# An antibody Fv against a Flavobacteriales TonB C-terminal domain-containing protein

## The starting interface

The starting design was an antibody Fv modelled against a TonB C-terminal domain-containing protein from a Flavobacteriales bacterium, where it sat across a helical surface and the adjoining loops.

Target sequence: MNKLIITLFLIVPLVGLSQSSEELKFDELFTQLDTMPTYVDGEEALLQFFNENSSMKFIKKKKYGSLVSINFIVSKEGKVYEPKVLVSTTKEKGEEVKRLILLTHWEPGIRKGKKVNVSHNLVVNVE

Starting design: VH: QVQLVQSGAEVKKPGASVKVSCKASGYRFTDFAMHWVRQAPGQGLEWIGKIGIVVDLKHFNQKFEDRATLTVDRSTSTVYMELSSLRSEDTAVYYCAKNDYKKRTYWGQGTTVTVSS VL: DIQMTQSPSSLSASVGDRVTITCRTSGNDDDYFAWYQQKPGKAPKLLIYNADKLADAVPSRFSGSGSGTDYTLTISSLQPEDFATYYCQHGDKYSWTFGGGTKVEIK

Predicted structure:
Amino acid sequence: MNKLIITLFLIVPLVGLSQSSEELKFDELFTQLDTMPTYVDGEEALLQFFNENSSMKFIKKKKYGSLVSINFIVSKEGKVYEPKVLVSTTKEKGEEVKRLILLTHWEPGIRKGKKVNVSHNLVVNVE
Amino acid sequence: QVQLVQSGAEVKKPGASVKVSCKASGYRFTDFAMHWVRQAPGQGLEWIGKIGIVVDLKHFNQKFEDRATLTVDRSTSTVYMELSSLRSEDTAVYYCAKNDYKKRTYWGQGTTVTVSS
Amino acid sequence: DIQMTQSPSSLSASVGDRVTITCRTSGNDDDYFAWYQQKPGKAPKLLIYNADKLADAVPSRFSGSGSGTDYTLTISSLQPEDFATYYCQHGDKYSWTFGGGTKVEIK
């Protein structure tokens, strides 16, 4: 059911911060995976990381105006590239999530027993 | 294997400062904040504050806000807690700790700070 | 600031007894809540995380329950190694707060 989201959000080159200005070159992006990319210990651990490294408050349950949706690439090395804000009620919330996601490290996606580069979507809630 | 190794015991006079180090290993240092907790003899656990490692985002217990300083040296994976204007009531074991979200809290071995005339 | 009221401050019990320790907090449901065991001269050990989840290698006689303002740690059948001090903990984005502790002593 969620297979087409990846296609809609594939690769838009984003000019990031100077320390991350180099874009990942992609030979292939995969939409059919054995294992999706994951953050260690899942969404609650990611939420904790965001709250530990942001002045904004990240919450578990959606409230009015809280939603931020972001697309990014998880490389086969587990590094995040090319974050793109898809939905945000304010520019400030979107930019903060974009900054934070670039600081994270992921378990990469797996296809046919091999680590692969993959486009990944995330929804978070910011108060 | 996660380890938090703290600096050794300190004896200080009232009015001095103490700086306790906590060197982390066995995990990605930037993924977790570092907390500081103390325990006076015969007393309960008291949270001092925390520091987010990536951007040095700090929060303190109001009791310590004016006297505690938290810093990080990412090149050595070390967090420092400094407590100034020491009083005899600051005599305690000081712990660094990190929470491995939903699984485990890791603690340093503790650093005994004794404040006496 | 989060207020934590842990009770009782101490109790005496026999091996095999059911022991119940309570915490009341001014926090809310979205916050982190945990229980720790501490023995003399040792750092605290996590028993329960997220109010009701058993930490790794913790015996199943330990259980946690509660939500909102009222939380309970239960030891279903007290064992000799369970004589220790227990602390509840609230955590949010800003801070950790510990309860005052409950010392469990052998009767």

Binder residues carry the prefix H: (heavy chain) or L: (light chain), and target residues have none. Numbering is sequential along each chain and follows no antibody scheme. All structures and changes in binding were computed, and none was measured in the laboratory.

The heavy chain made most of the contacts. In CDR-H1, H:R28 lay against H105, and H:A33 met E52 through packing and a backbone hydrogen bond. CDR-H2 gathered H:V54, H:V55 and H:L57 around N53, with H:V54 also reaching the hydrophobic F49 and L103. In CDR-H3, H:N99 formed a backbone hydrogen bond with Q48, H:Y101 rested on E44, A45 and Q48, and H:D100 sat near the like-charged D41. From the light chain, L:N50 hydrogen-bonded to E44, and L:K93 to the backbone of N51, S54 and M56.

## CDR-H1, CDR-H2 and the surface around E52 and N53

The first mutant, H:T30N with H:R104K, was predicted to bind the target much worse than the starting design. H:T30 had only grazed F49, and H:R104 had made no consistent contact. The mutant could not be placed reliably on the target, and these sparse contacts did not explain the loss.

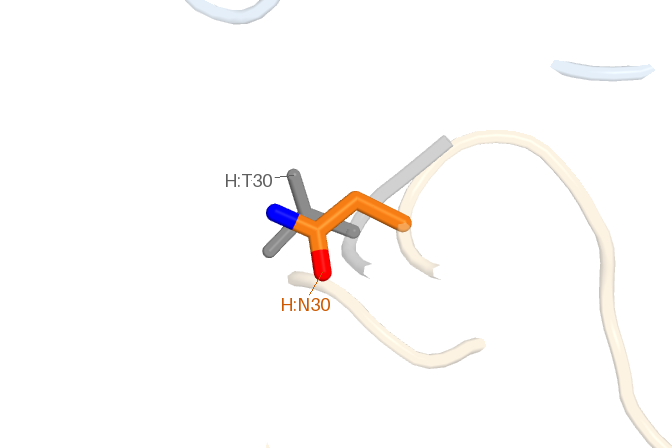
Close-up of H:T30N, with no target residue near enough to draw; close-ups show the old side chain in gray, the new one in orange and target residues in blue. Throughout, dashed lines are the polar contacts of just the one model drawn; the description keeps to bonds found in a majority of the models.

The binder with H:V55S was a stronger predicted hit than the starting design. Valine had simply packed against N53, whereas serine kept that contact and added two hydrogen bonds to it, one involving backbone. A small hydroxyl side chain probably suited the asparagine amide better than a branched hydrocarbon did. The pose also shifted: H:Y101 moved its packing from E44 and Q48 to D41, H:Y101 and H:K102 gained backbone hydrogen bonds with Q48, and H:V54 lost its own with N53. This mutant became the current lead.

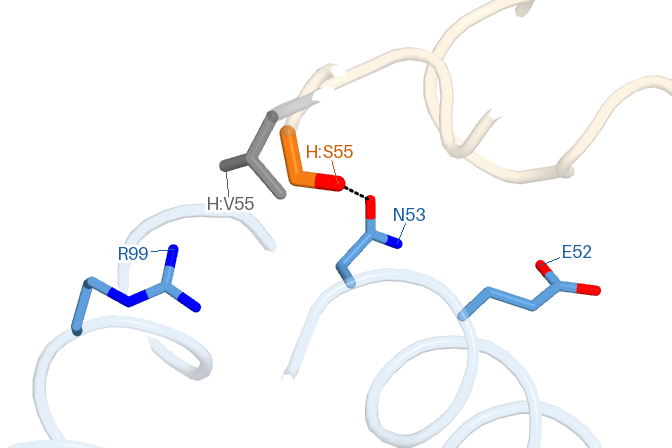
H:V55S beside target residues E52, N53 and R99.

With H:A33N and L:K93W made together, binding was likely to be far poorer than for the current lead. No dependable pose emerged. H:A33 had fitted against E52, where a larger residue may have lacked room. L:K93 had hydrogen-bonded to the backbone of N51, S54 and M56, an arrangement that a rigid indole could hardly reproduce. Either edit could have been responsible.

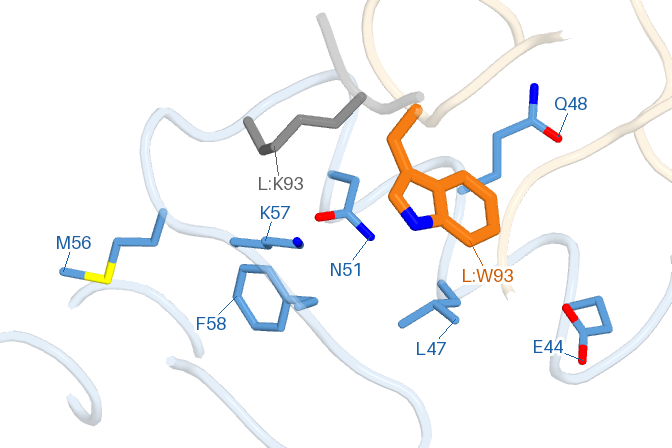
L:K93W among target residues including Q48, N51, M56 and K57.

According to the structural model, H:G52N with L:A55E sharply decreased binding and left the pose uncertain. H:G52 had lain at the edge of contact with E52 and N53, while L:A55 had no steady partner on the target. Because glycine has no side chain, crowding by the new asparagine was a plausible cause, although that edit was not tested alone.

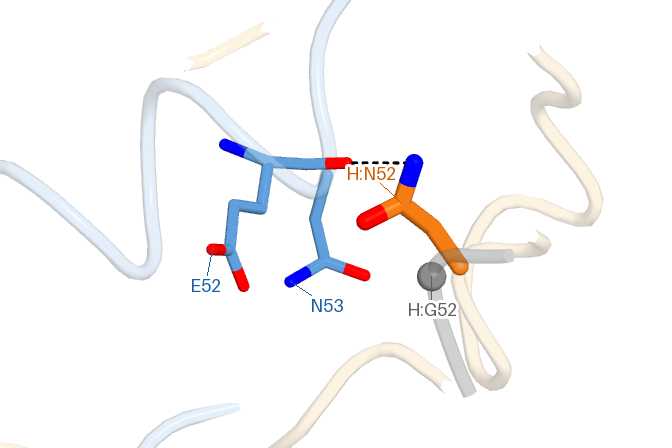
H:G52N next to target residues E52 and N53.

The H:V54W and H:Y101H edits severely compromised predicted affinity. H:V54 had touched F49, N53 and L103, but tryptophan retained only L103, suggesting that it was too bulky to settle on this patch. H:H101 still lay against D41 and A45, but lacked the tyrosine's hydrogen bond to D41 and its backbone bond with Q48. H:S55 also exchanged a hydrogen bond to N53 for one to the E52 backbone, and L:N50 gained one to E44.

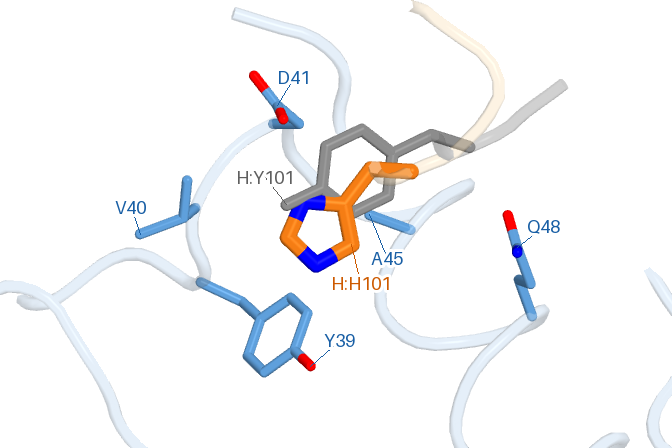
H:Y101H with target residues Y39, V40, D41, A45 and Q48.

For H:S55T with H:R104Q, the short answer was likely worse binding. Threonine kept a hydrogen bond and packing with N53 but lost the backbone bond. As the pose shifted, H:Y101 returned to E44 and Q48, and both it and H:K102 lost their backbone bonds with Q48. Neither residue at H:104 engaged the target steadily, so threonine's valine-like branching may have been the cause, though an indirect effect of H:R104Q remained possible.

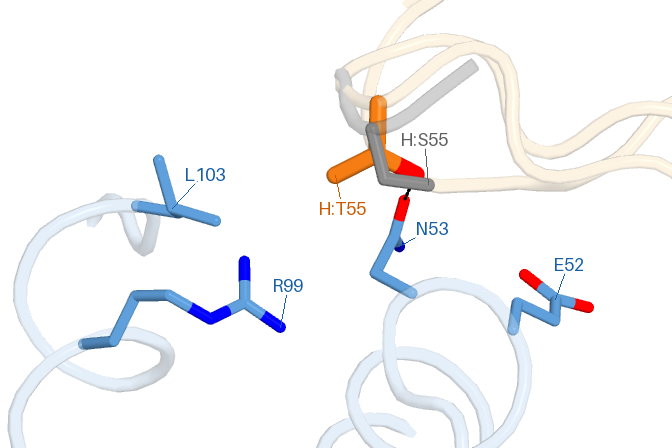
H:S55T near target residues E52, N53, R99 and L103.

H:S55R alone made the binder a much worse predicted partner for the target. Serine had been closely hydrogen-bonded to N53, and with arginine the Fv found no convincing position. The long cationic side chain probably fitted poorly there and may also have been repelled by the target's nearby R99.

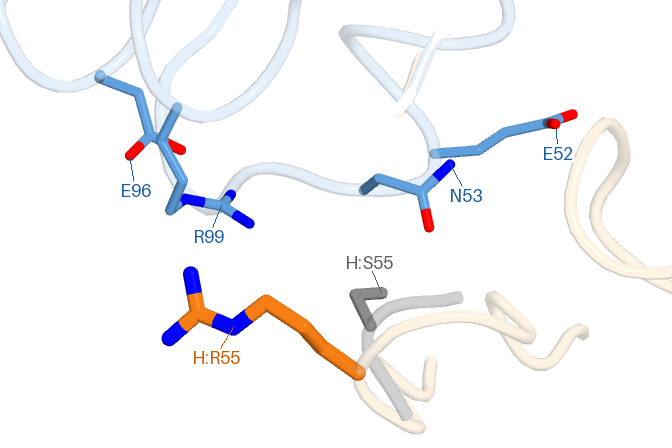
H:S55R with target residues E52, N53, E96 and R99.

## The heavy-chain footprint from D41 to R99

The binder carrying H:D31W and H:Y101N was a far weaker computed hit than the current lead, and its placement was unresolved. H:D31 had brushed Y39, F49 and E52, where tryptophan may have been hard to accommodate. Asparagine at H:101 probably lacked the reach and flat surface with which tyrosine had bonded to D41 and covered A45. The two effects could not be separated.

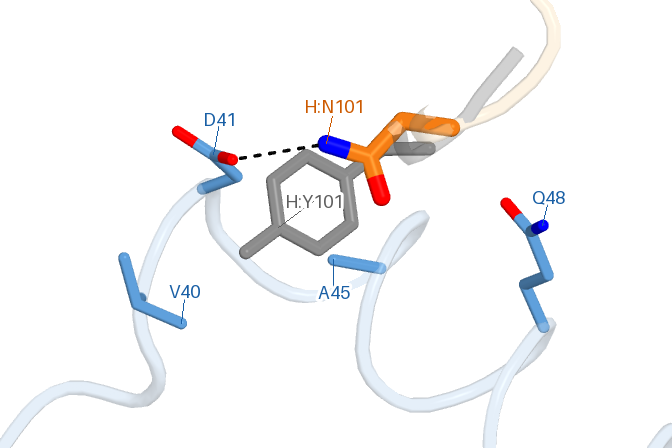
H:Y101N facing target residues V40, D41, A45 and Q48.

When H:A33N and H:V54L were introduced, binding was expected to be much poorer, and no trustworthy pose was obtained. Both edits enlarged residues already in contact, H:A33 with E52 and H:V54 with F49, N53 and L103. Together with the earlier losses involving these positions, this suggested limited room, although neither had been varied alone.

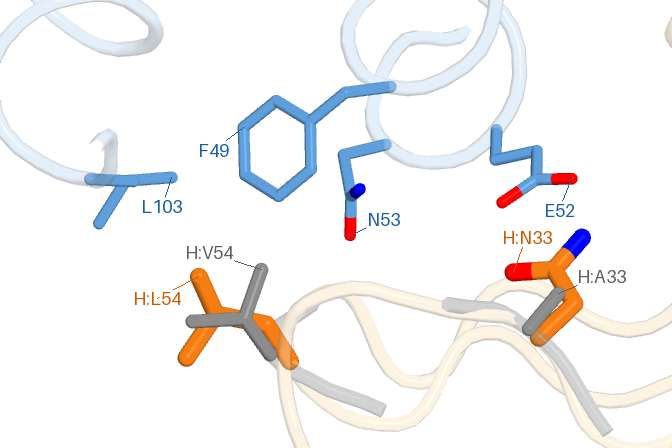
H:V54L and H:A33N with target residues F49, E52, N53 and L103.

In the structural model, H:L57K greatly decreased binding, and the Fv had no well-defined position. Leucine had lain across N53 and S54. Although both are polar, they apparently favored a compact nonpolar cover over a flexible lysine, whose charge is costly to shield from water without a partner.

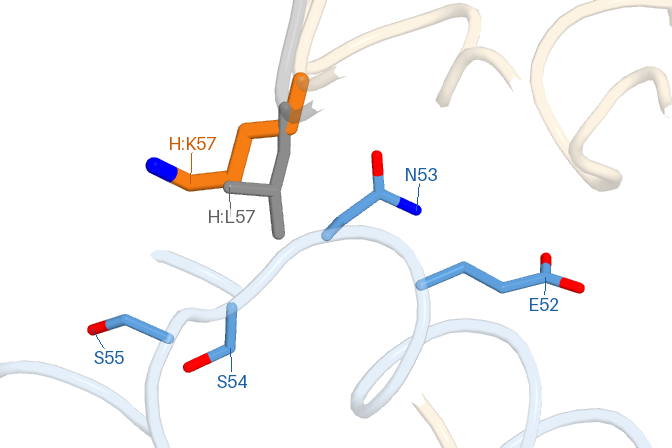
H:L57K alongside target residues E52, N53, S54 and S55.

The combination of H:G52S, H:S55A, L:K53S and L:A55E compromised modelled affinity. H:S52 gained a hydrogen bond to N53, while H:A55 kept the packing and backbone bond there but lost the hydroxyl's bond. In the shifted pose, H:F32 met Q48, but H:V54 left F49 and N53, and H:N99 lost its backbone bond with Q48. Neither light-chain position made steady contact before or after. Moving the hydroxyl along CDR-H2 thus appeared not to replace it at H:55.

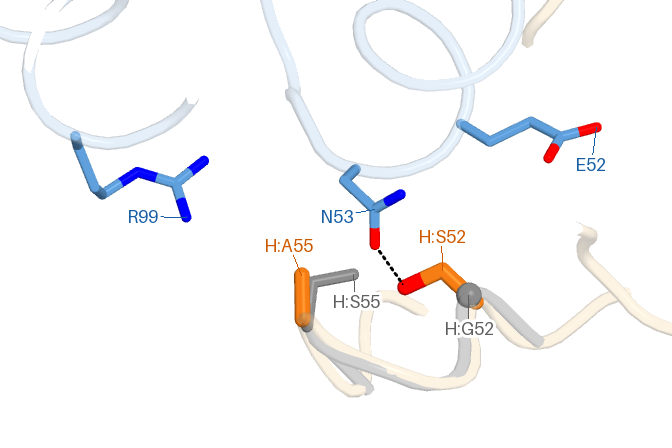
H:S55A and H:G52S around target residues E52, N53 and R99.

In brief, H:R28Y with H:S55K meant likely much worse binding. Tyrosine lay against H105 just as arginine had. Lysine, however, gave up N53 and lay against the target's R99, bringing two positive charges together. The pose shifted, with H:D31 replacing H:V54 on F49 and H:Y101 touching Q48. The lost N53 bonds and the charge repulsion offered the likeliest explanation.

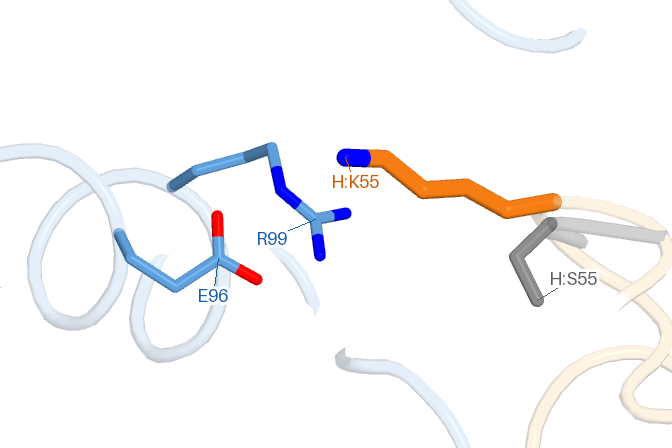
H:S55K with target residues E96 and R99, the old binder being laid onto the new pose.

H:S55E with H:Y101L was predicted to make the Fv bind far worse. Glutamate also left N53 for the target's R99, this time forming a salt bridge. Leucine only skimmed E44 and Q48, without the tyrosine's hydrogen bonds or its packing against D41 and A45, and H:K102 lost its backbone bond with Q48. A favorable charge pair seemingly could not offset the losses at both sites.

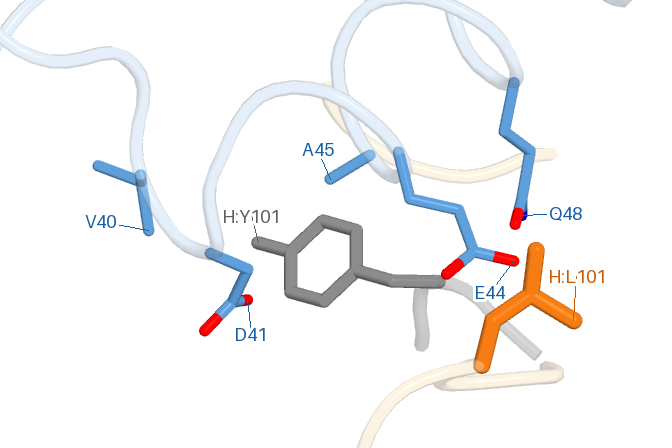
H:Y101L near target residues D41, E44, A45 and Q48.

The mutant with H:D31K and H:S55L was a much weaker predicted hit than the current lead and had no reliable pose. H:D31K reversed a charge at the fringe of Y39, F49 and E52. H:S55L put a larger hydrocarbon in place of the hydroxyl bonded to N53, and the outcome was consistent with those of the other long side chains tried there.

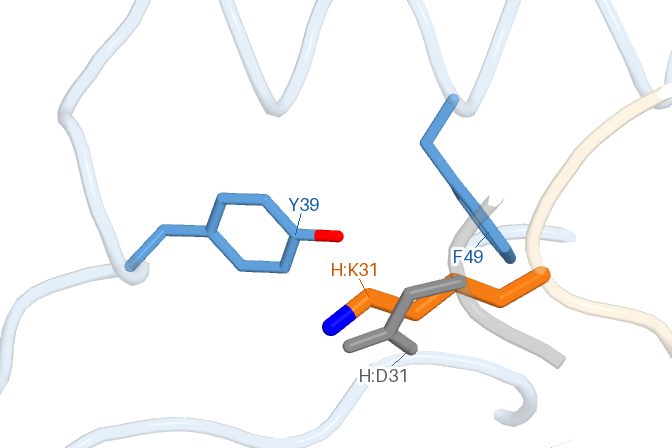
H:D31K beside target residues Y39 and F49.

With H:F32Y and H:V54A in place, binding was likely to be better. H:F32 had made only glancing contact with Q48 and E52, whereas tyrosine, with its added hydroxyl, hydrogen-bonded to D41. Alanine at H:54 kept F49 and L103 while releasing N53. The new bond, an easier fit for the smaller residue, or both could have accounted for the gain. Both edits joined H:V55S in the current lead.

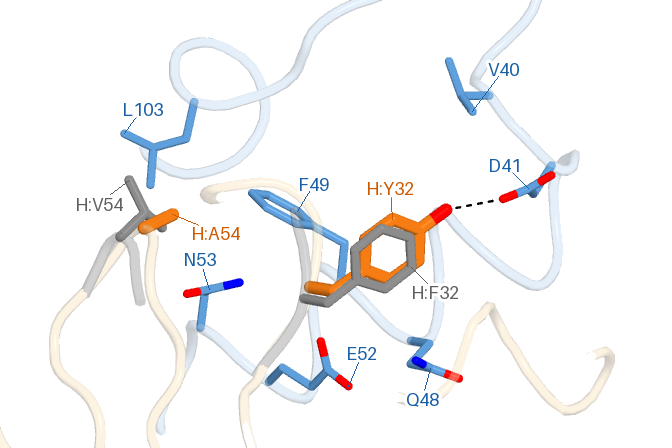
H:V54A and H:F32Y with target residues including D41, Q48, F49, N53 and L103.

According to the model, H:G52A, H:I53P, H:N99R and H:T105V together increased binding. H:A52 stayed in marginal contact with E52 and N53, H:P53 lost isoleucine's faint contact with N53, H:R99 preserved the backbone bond with Q48, and H:105 still had no steady contact. Elsewhere, H:Y32 settled against Q48, and H:D100 no longer lay close to D41. Relief of that repulsion may have helped, as may stiffening of CDR-H2 by alanine and proline, but no single edit could be credited. All four were carried forward.

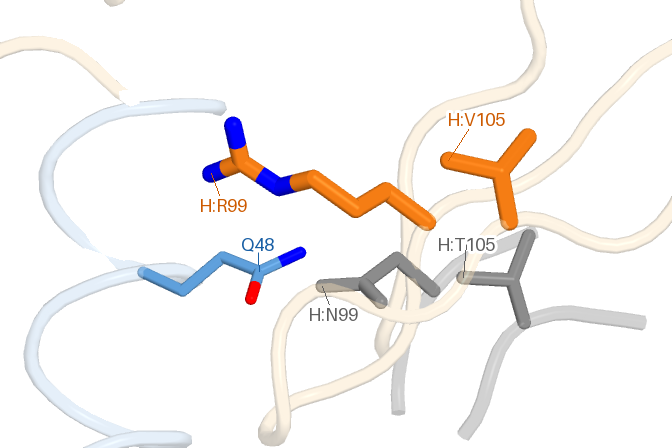
H:N99R and H:T105V with target residue Q48.

## The interface as a whole

The best design carried H:F32Y, H:G52A, H:I53P, H:V54A, H:V55S, H:N99R and H:T105V, and was predicted to bind far better than the start. In its confidently modelled interface, H:A54 rested on F49 alone, and the unedited light chain supplied a salt bridge from L:D30 to K57.

Final design: VH: QVQLVQSGAEVKKPGASVKVSCKASGYRFTDYAMHWVRQAPGQGLEWIGKIAPASDLKHFNQKFEDRATLTVDRSTSTVYMELSSLRSEDTAVYYCAKRDYKKRVYWGQGTTVTVSS VL: DIQMTQSPSSLSASVGDRVTITCRTSGNDDDYFAWYQQKPGKAPKLLIYNADKLADAVPSRFSGSGSGTDYTLTISSLQPEDFATYYCQHGDKYSWTFGGGTKVEIK

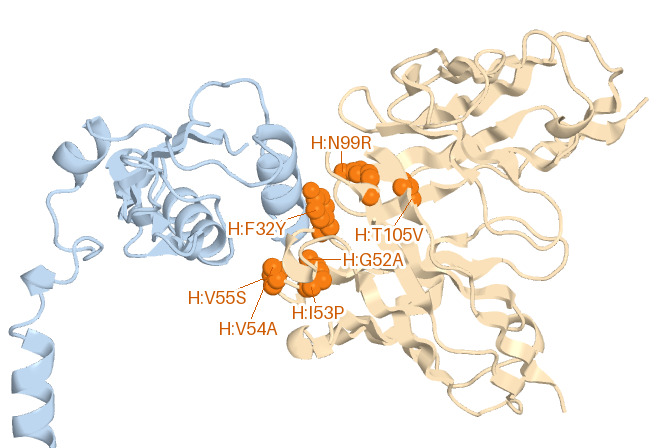
The whole final complex, with the target in pale blue, the binder in pale orange and side chains that differ from the start as orange spheres.

The predictions favored a compact CDR-H2 around the target's N53. Single edits gave the clearest evidence, supporting a small hydrogen-bonding serine at H:55 and nonpolar leucine over lysine at H:57. Combined edits were consistent with small residues at H:33 and H:52 near E52, and at H:54 against F49. Toward D41, A45 and Q48, the favored design presented tyrosines at H:32 and H:101 and a backbone hydrogen bond from H:99. It also retained H:R28 against H105 and L:K93 as a donor to the backbone of N51, S54 and M56.

The predictions disfavored long side chains at H:55 whatever their charge, residues larger than valine at H:54, asparagine at H:33 or H:52, and replacement of H:Y101 or L:K93, although most of these were tested only alongside other edits. Overall, they favored close fit and well-placed hydrogen bonds over added bulk at the contact surface.